# Reading an antibody interface with the SaV-like protein

The target was the SaV-like protein: MKNEIQIDHPEHYQSDGIEVIDIIDNFNLNFNLGNSIKYILRADKKGNRKQDLQKALWYLNHELLKYNG

The starting binder was an antibody Fv: VH: QVQLVQSGAEVKKPGASVKVSCKASGYTFTDRTIHWVRQAPGQGLEWMGYISSRFDRVKYNEKFKGKATMTSDTSASTAYMELSSLRSDDTAVYYCARPADFGFTFLYWGQGTTVTVSS VL: DIVMTQSPSTLSASVGDRVTITCKASQSRDKDLAWYQQKPGKAPKLLISDADELESGVPSRFSGSGSGTEFTLTISSLQPDDFATYFCQQYYSTPWTFGQGTKLEIK

Predicted complex (target, then binder):
């Protein structure tokens, strides 16, 4: 069986690519969509993927509550 | 290692202006916003806004619009904040800060620049 | 603007004590809250992100909890190095705002 996800090592990771605040402000995302994006982008980087995906889902669900189903 | 190094302390008279610099190293400058936070003597912290050098965007806390002007020089990896028409209540320590790689919390801070406005 | 109100404003405690600092937001629906420690003449130091996520290198005696409008920072066994001023900060909506601070002093 192949090993599990390798945990990120903090001192070796540098910022690369686009920052979440730029995404939110550049695309005019509302609070719920912005936080969903934040947690999606965190999910493979901070070593708690399931928790981050659950947080992202929470925000998507709250955005959906604005609509009649 | 991410590092933010600010320009030195300034003493100014009312009506003058001051430009504080924040030189960043240890990461690609255009990948992250630089935020400015002030702290008046004996008081708390106030978020002033941010500059995104990647998108050439500045977002101000409305309280500081017209007082502060944020710019950057990408080739020098340096952010600037200019304060105009200084008054005694602009006396404060001014910090630059950069968010952690994931999220909005300020993991990296400059050492602070004290601006003193006195007649 | 979201107003962040910390209590107490000053807290006197002894080494070894368990201390709790409270931060109330005038409105918030999430865990978009950070805690910072600041010593005189120094920049703030990030302790906790997202209400309860301890930053790397921060001693485990620090912990955070809460959501919505009420958040706490707890130091389980106070050490000499912990005497400082503590700030909460919300990043739920701009302008981002800080609490007024809690000064933790040696008794």
């Amino acid at each position: 069986m192949k090993n599990e996800i390798q945990i990120d090592h903090p001192e070796h990771y540098q910022s690369d690519g686009i920052e979440v605040i730029d995404i939110i402000d550049n695309f005019n995302l509302n609070f719920n969509l912005g936080n969903s994006i934040k947690y999606i982008l965190r999910a493979d980087k901070k070593g708690n993927r399931k928790q981050d995906l659950q947080k992202a889902l929470w925000y998507l669900n709250h955005e959906l509550l604005k609509y009649n189903g | 290692q991410v590092q933010l190094v600010q320009s030195g302390a300034e003493v100014k008279k009312p009506g003058a202006s001051v430009k504080v610099s924040c030189k960043a190293s240890g990461y690609t400058f255009t990948d992250r916003t630089i935020h400015w936070v002030r702290q008046a003597p004996g008081q708390g912290l106030e978020w002033m806004g941010y500059i995104s050098s990647r998108f050439d965007r500045v977002k101000y806390n409305e309280k500081f619009k017209g007082k502060a002007t944020m710019t950057s020089d990408t080739s020098a990896s340096t952010a600037y904040m200019e304060l105009s028409s200084l008054r005694s209540d602009d006396t404060a320590v001014y910090y630059c800060a950069r968010p952690a790689d994931f999220g909005f919390t300020f993991l990296y801070w400059g050492q602070g620049t004290t601006v003193t406005v006195s007649s | 603007d979201i107003v962040m109100t910390q209590s107490p404003s000053t807290l006197s405690a002894s080494v070894g004590d368990r201390v709790t600092i409270t931060c109330k937001a005038s409105q918030s629906r999430d865990k978009d809250l950070a805690w910072y420690q600041q010593k005189p003449g120094k920049a703030p130091k990030l302790l906790i992100s997202d209400a309860d996520e301890l930053e790397s290198g921060v001693p485990s005696r620090f912990s955070g909890s809460g959501s919505g409008t009420e958040f706490t920072l707890t130091i389980s066994s106070l050490q000499p190095d912990d005497f400082a001023t503590y700030f909460c900060q919300q990043y739920y909506s701009t302008p981002w705002t800080f609490g007024q601070g809690t000064k933790l002093e040696i008794k």

Binder residues are marked HC (heavy chain) or LC (light chain), and unmarked residues belong to the target. Numbering runs sequentially along each chain and follows no antibody scheme. Every structure and binding outcome here was predicted, and none was measured.

The site was mostly helical. HC loops CDR-H1 and CDR-H2 faced an acidic stretch containing E19, D22 and D25. CDR-H3 lay across hydrophobic V20, I21 and I24 and reached a basic patch formed by K38, R42, K45 and K46. The LC brought acidic side chains to that patch and also met aromatic F31 and Y59.

## The acidic stretch and CDR-H3

The first variant carried HC S52Y, replacing a CDR-H2 serine that hydrogen-bonded to D22. With this mutation, the binder was predicted to grip the target far worse than the starting design did. No reliable pose emerged, so the tyrosine's contacts were unknown. Its ring was plausibly too large for the space a serine had filled.

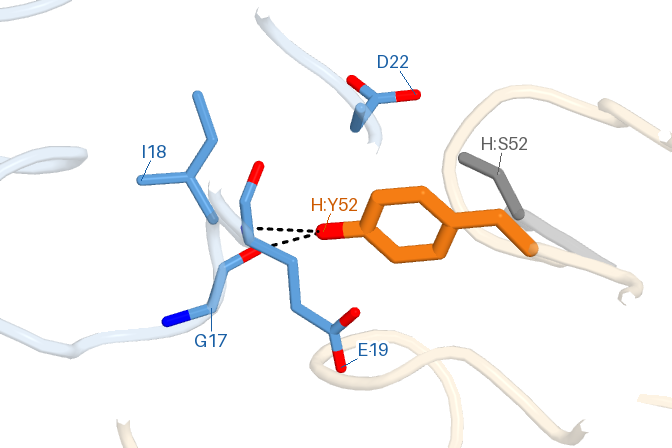
HC S52Y, with the old side chain in gray, the new one in orange, and target G17, I18, E19 and D22 in blue. The close-ups each come from a single predicted structure, whose polar contacts are dashed; the description keeps to bonds found in a majority of the models.

HC P99E and HC F102E came together in CDR-H3, where the proline had grazed E19 and the phenylalanine had rested against R42, K45 and K46. Predicted binding moved downward, and the starting design stayed. This complex could not be modelled with confidence either. Repulsion from E19 or loss of the ring's packing could have been responsible, but the pair did not separate these possibilities.

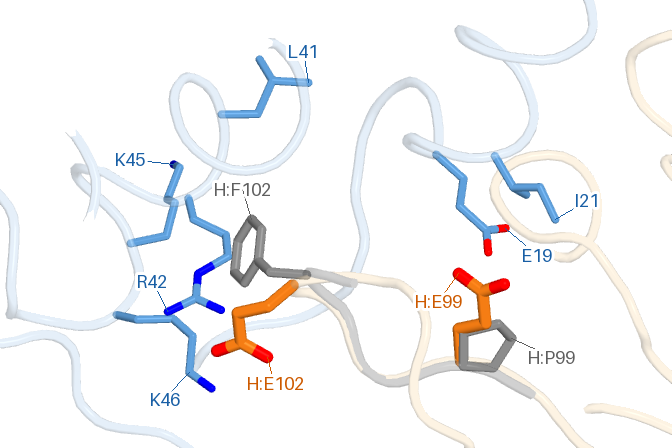
HC P99E and HC F102E, laid onto the earlier design's pose, near target E19, I21, R42, K45 and K46.

## Around F31 and I21

LC Y92L changed a CDR-L3 tyrosine that lay against F31. Compared with the starting design, the variant was computed to be about equivalent, and it was not kept. Leucine still packed on F31, suggesting that this contact did not require a ring. Elsewhere, LC D30 lost its packing on Y59, and the salt bridges from LC D50 to K38 and LC E53 to R42 disappeared, without an evident net cost.

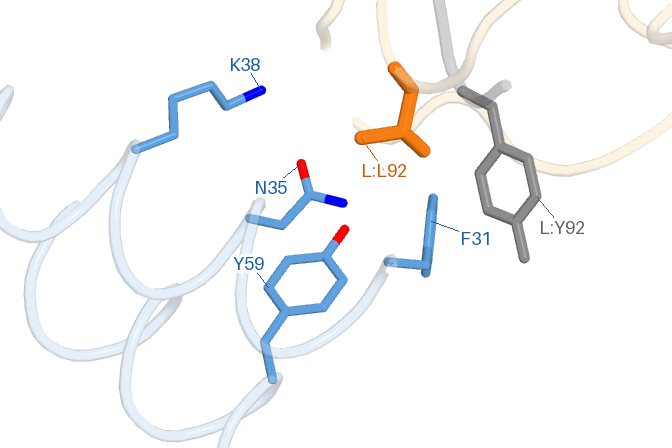
LC Y92L with target F31, N35, K38 and Y59.

HC P99L replaced the proline that only brushed E19. With this mutation, the modelled binder appeared to bind more tightly, and it became the best design so far. Leucine packed against I21, joining HC T33, HC Y50, HC F104 and LC W96 around that residue. It probably helped bury this hydrophobic surface, a job for which the glutamate tried earlier was poorly suited.

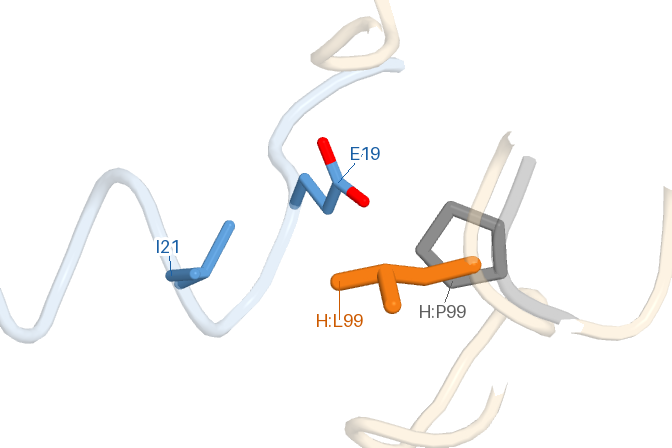
HC P99L with target E19 and I21.

On that background, LC D32G removed a CDR-L1 side chain. The aspartate had formed a salt bridge with K38 at the start, but now lay against F31. The binder was predicted to grip better, so the mutation was carried forward with HC P99L. Glycine scarcely reached F31, while LC D30 traded its hydrogen bond to Y59 for packing on W58, and LC D50 gained a hydrogen bond to Y39. Removing a charge from a nonpolar surface may have helped, as may the resettling of its neighbors.

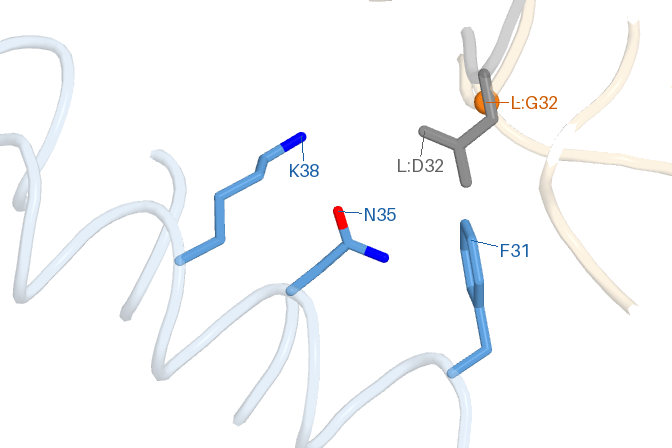
LC D32G with target F31, N35 and K38.

## The HC loops, from G17 to the basic patch

HC R54F replaced a CDR-H2 arginine that hydrogen-bonded to the backbone of G17. Predicted binding showed no clear move in either direction, and arginine stayed. The phenylalanine leaned on I18, and HC K59 gained packing against D25. The new nonpolar contact may have roughly repaid the lost hydrogen bond.

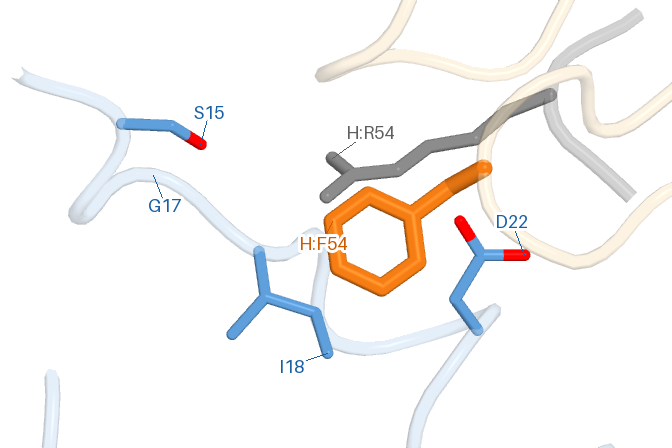
HC R54F with target S15, G17, I18 and D22.

HC T33H altered a CDR-H1 threonine that packed on E19 and I21 and hydrogen-bonded to E19 through both backbone and side chain. Against the best design so far, the prediction was far worse. Histidine kept the backbone bond and packing at E19, but gave up the side-chain bond and I21, instead touching and hydrogen-bonding to D22. HC S52 lost its bond to D22, and HC D31 and HC R54 lost their hold on G17. The larger ring seemed to disrupt a closely fitted network.

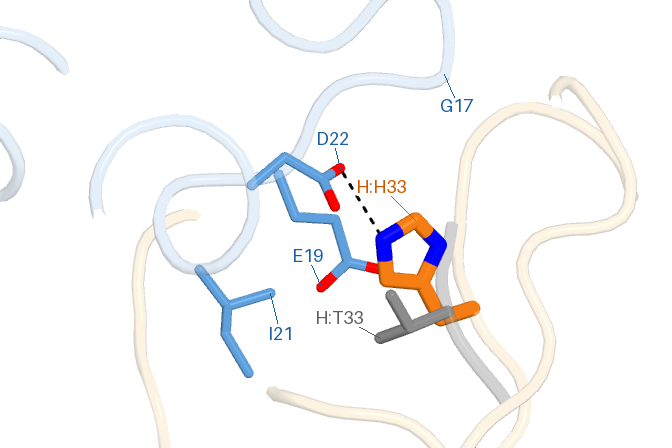
HC T33H with target G17, E19, I21 and D22.

The next variant combined HC K59I with HC F102G. The lysine had formed a salt bridge with D25, and the phenylalanine had covered L41, R42 and K45. In the prediction, this binder appeared to bind less tightly, and neither mutation was kept. Isoleucine hardly reached D25, and glycine only skimmed K38 and R42. Packing of HC F55 on N26 and LC D30 on W58 also vanished. The missing charge, the missing ring or both could have explained the decline.

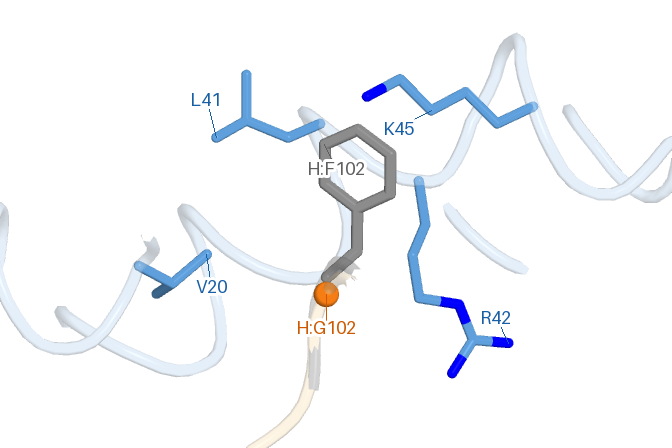
HC F102G with target V20, L41, R42 and K45.

HC R32Y replaced an arginine that lay against E19 and hydrogen-bonded to the backbone of D16. The binder was expected to grip about the same, so the best design so far stood. Tyrosine kept the E19 contact without the hydrogen bond, and HC T33 stopped packing on E19. The bond to the target's loop probably contributed little.

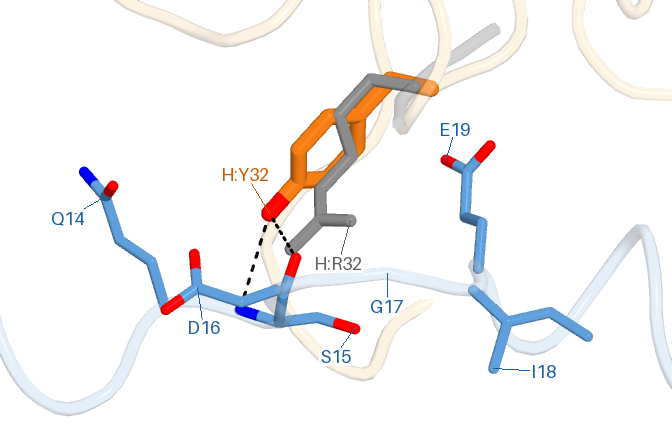
HC R32Y with target residues Q14 through E19.

HC G103E added a side chain where a CDR-H3 glycine had only just reached K38. Computed binding stayed roughly level, and glycine was retained. Yet the glutamate formed salt bridges with K38, R42 and K46, and HC R54 gained a hydrogen bond to the backbone of D16. The contacts alone did not explain this result. Charged groups must shed water to pair, and that cost may have cancelled the attraction.

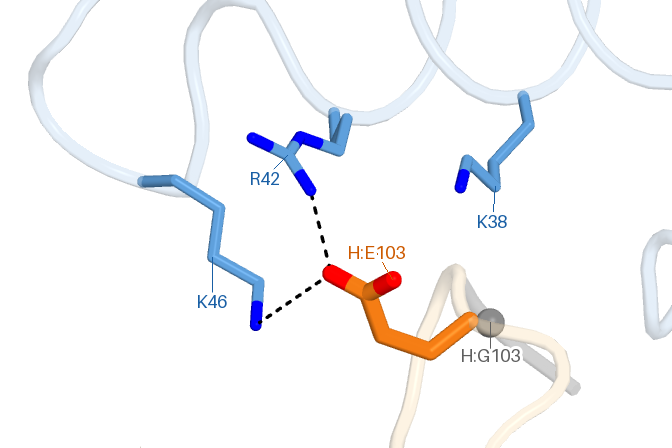
HC G103E with target K38, R42 and K46.

HC F55Q and HC R57Q were made together in CDR-H2. The phenylalanine had rested on D22 and N26, while the arginine had a salt bridge to D22, packing on D25 and a hydrogen bond to N26. Relative to the best design so far, the pair was predicted to be worse and was dropped. HC Q55 still touched D22 and hydrogen-bonded to N26, but HC Q57 merely grazed N26. HC T33 also lost I21, and LC D30 lost W58. Removing a positive charge from this acidic surface was a plausible cause, though neither mutation was tested alone.

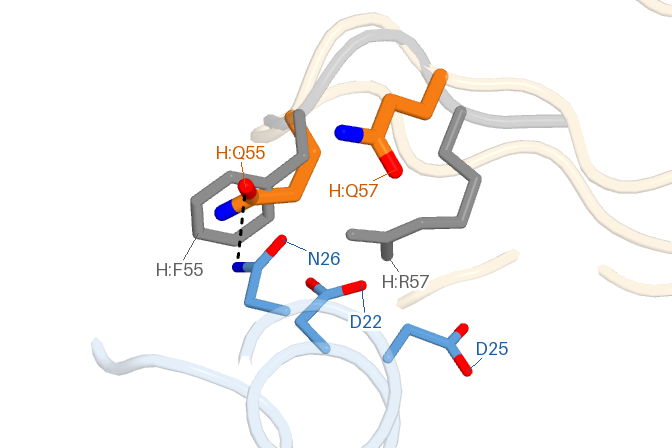
HC F55Q and HC R57Q with target D22, D25 and N26.

## CDR-L1 and the aromatic patch

LC R29I and LC D30I changed adjacent residues: an arginine with no steady target contact and an aspartate lying against W58. With both mutations, the modelled binder appeared to bind more tightly and became the best design so far. LC I30 packed on both F31 and W58, LC I29 lightly touched F31, and LC E53 gained a hydrogen bond to Y39. Hydrophobic side chains likely suited these rings better than charged ones. The contacts pointed toward LC I30, but the gain could be assigned only to the pair.

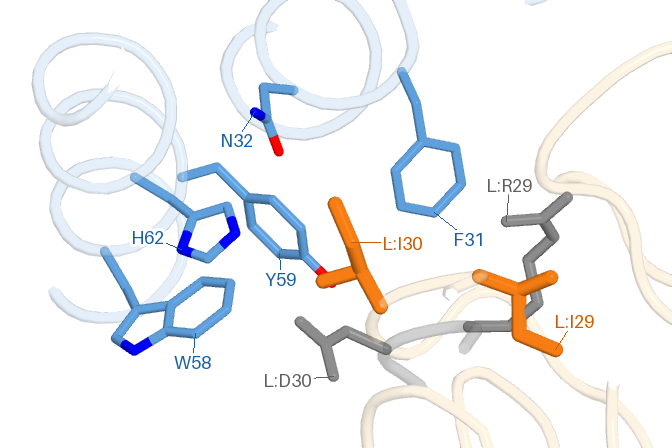
LC R29I and LC D30I with target F31, N32, W58, Y59 and H62.

## HC contacts around D22, K38 and D16

HC S52R returned to the serine that hydrogen-bonded to D22. The binder was predicted to grip worse, and serine stayed. Arginine packed against D22, formed a salt bridge with it and hydrogen-bonded to the backbone of G17. However, packing was lost between HC T33 and I21, HC F55 and N26, and HC R57 and D25. Together with the tyrosine variant, this suggested that the position had little room, even for a complementary charge.

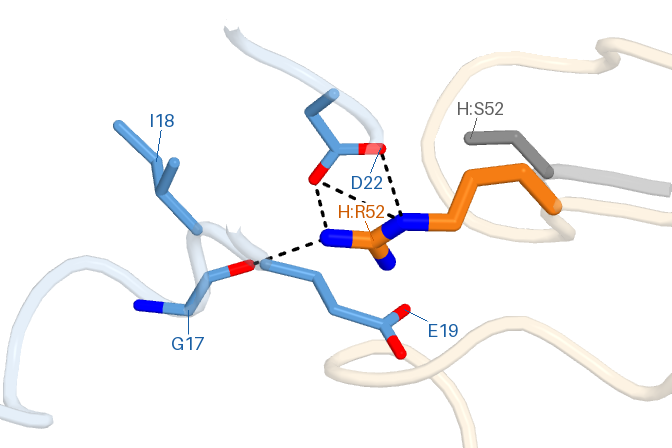
HC S52R with target G17, I18, E19 and D22.

HC F104N replaced a CDR-H3 ring nestled among V20, I21, I24 and K38. Predicted binding went down, and the mutation was set aside. Asparagine made only glancing contact with I21 and I24. Being smaller and polar, it probably left this hydrophobic surface poorly covered.

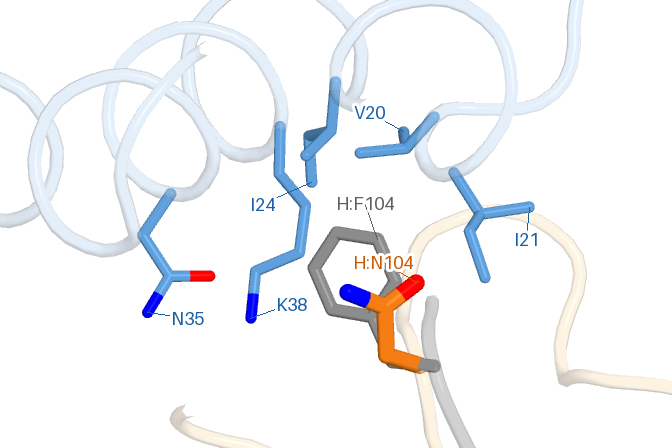
HC F104N with target V20, I21, I24, N35 and K38.

HC G103W put tryptophan in place of the glycine that skimmed K38. Against the best design so far, the computed outcome was worse. The tryptophan lay on K38 and R42, but neighboring HC F104 lost its packing on I21. Since glutamate had been tolerated here, the likely problem was the ring's bulk disturbing that neighbor.

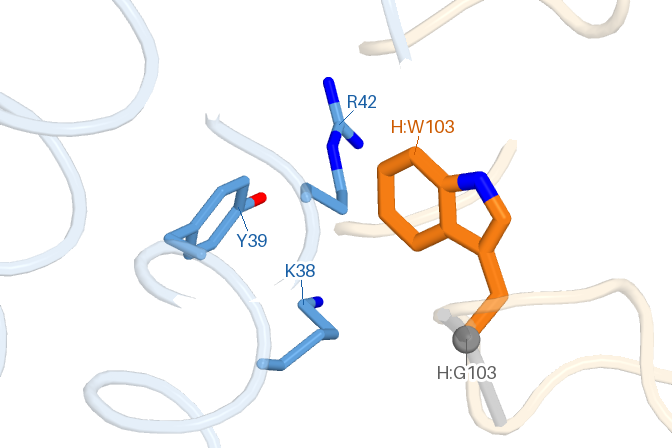
HC G103W with target K38, Y39 and R42.

HC D31H replaced an aspartate that touched G17 and sat near the like charge of D16. In the model, the binder appeared to bind about as tightly as before, and the mutation was not kept. Histidine only brushed D16, G17 and E19. Any relief from repulsion may have been offset by looser packing.

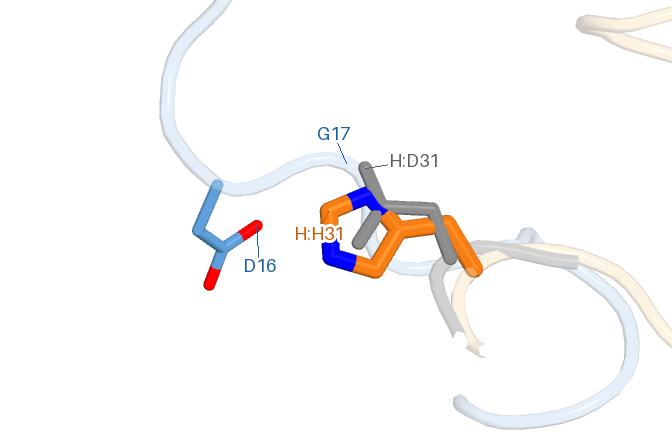
HC D31H with target D16 and G17.

## The whole interface

The best design overall carried HC P99L, LC R29I, LC D30I and LC D32G. Its predicted binding was far better than that of the starting design, and its interface was modelled with confidence.

Its sequence was: VH: QVQLVQSGAEVKKPGASVKVSCKASGYTFTDRTIHWVRQAPGQGLEWMGYISSRFDRVKYNEKFKGKATMTSDTSASTAYMELSSLRSDDTAVYYCARLADFGFTFLYWGQGTTVTVSS VL: DIVMTQSPSTLSASVGDRVTITCKASQSIIKGLAWYQQKPGKAPKLLISDADELESGVPSRFSGSGSGTEFTLTISSLQPDDFATYFCQQYYSTPWTFGQGTKLEIK

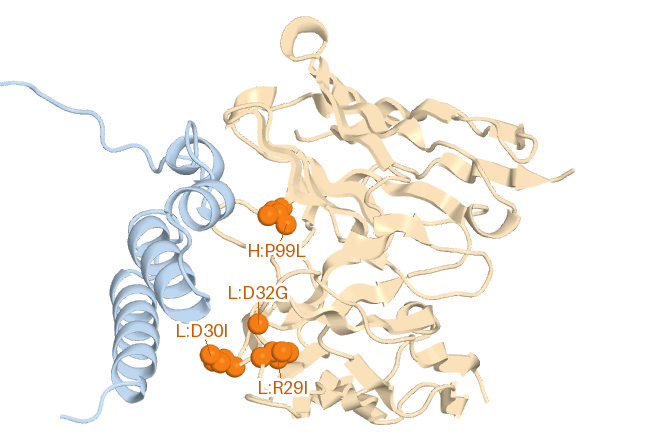
The final complex, with the target in pale blue, the binder in pale orange, and side chains that differ from the start as orange spheres.

The predictions favored hydrophobic cover in two places. Around I21, that meant leucine at HC 99 and phenylalanine at HC 104, alongside HC Y50 and LC W96. Near F31 and W58, it meant the isoleucine pair at LC 29 and 30, glycine rather than aspartate at LC 32, and either tyrosine or leucine at LC 92.

Along the acidic stretch, they favored small hydrogen-bonding side chains: HC T33 for E19 and HC S52 for D22. They also supported keeping the positive charges of HC R57 and HC K59 and the rings of HC F55 and HC F102, although that evidence came only from paired mutations. Acidic LC D50 and LC E53 complemented the target's basic residues but were never varied, while HC 31, 32 and 54 each tolerated the substitution tried.

The changes to avoid, by these predictions, were bulky side chains at HC 33, 52 or 103 and a small polar one at HC 104. New contacts were a poor bargain when they displaced neighbors from I21 or the acidic stretch.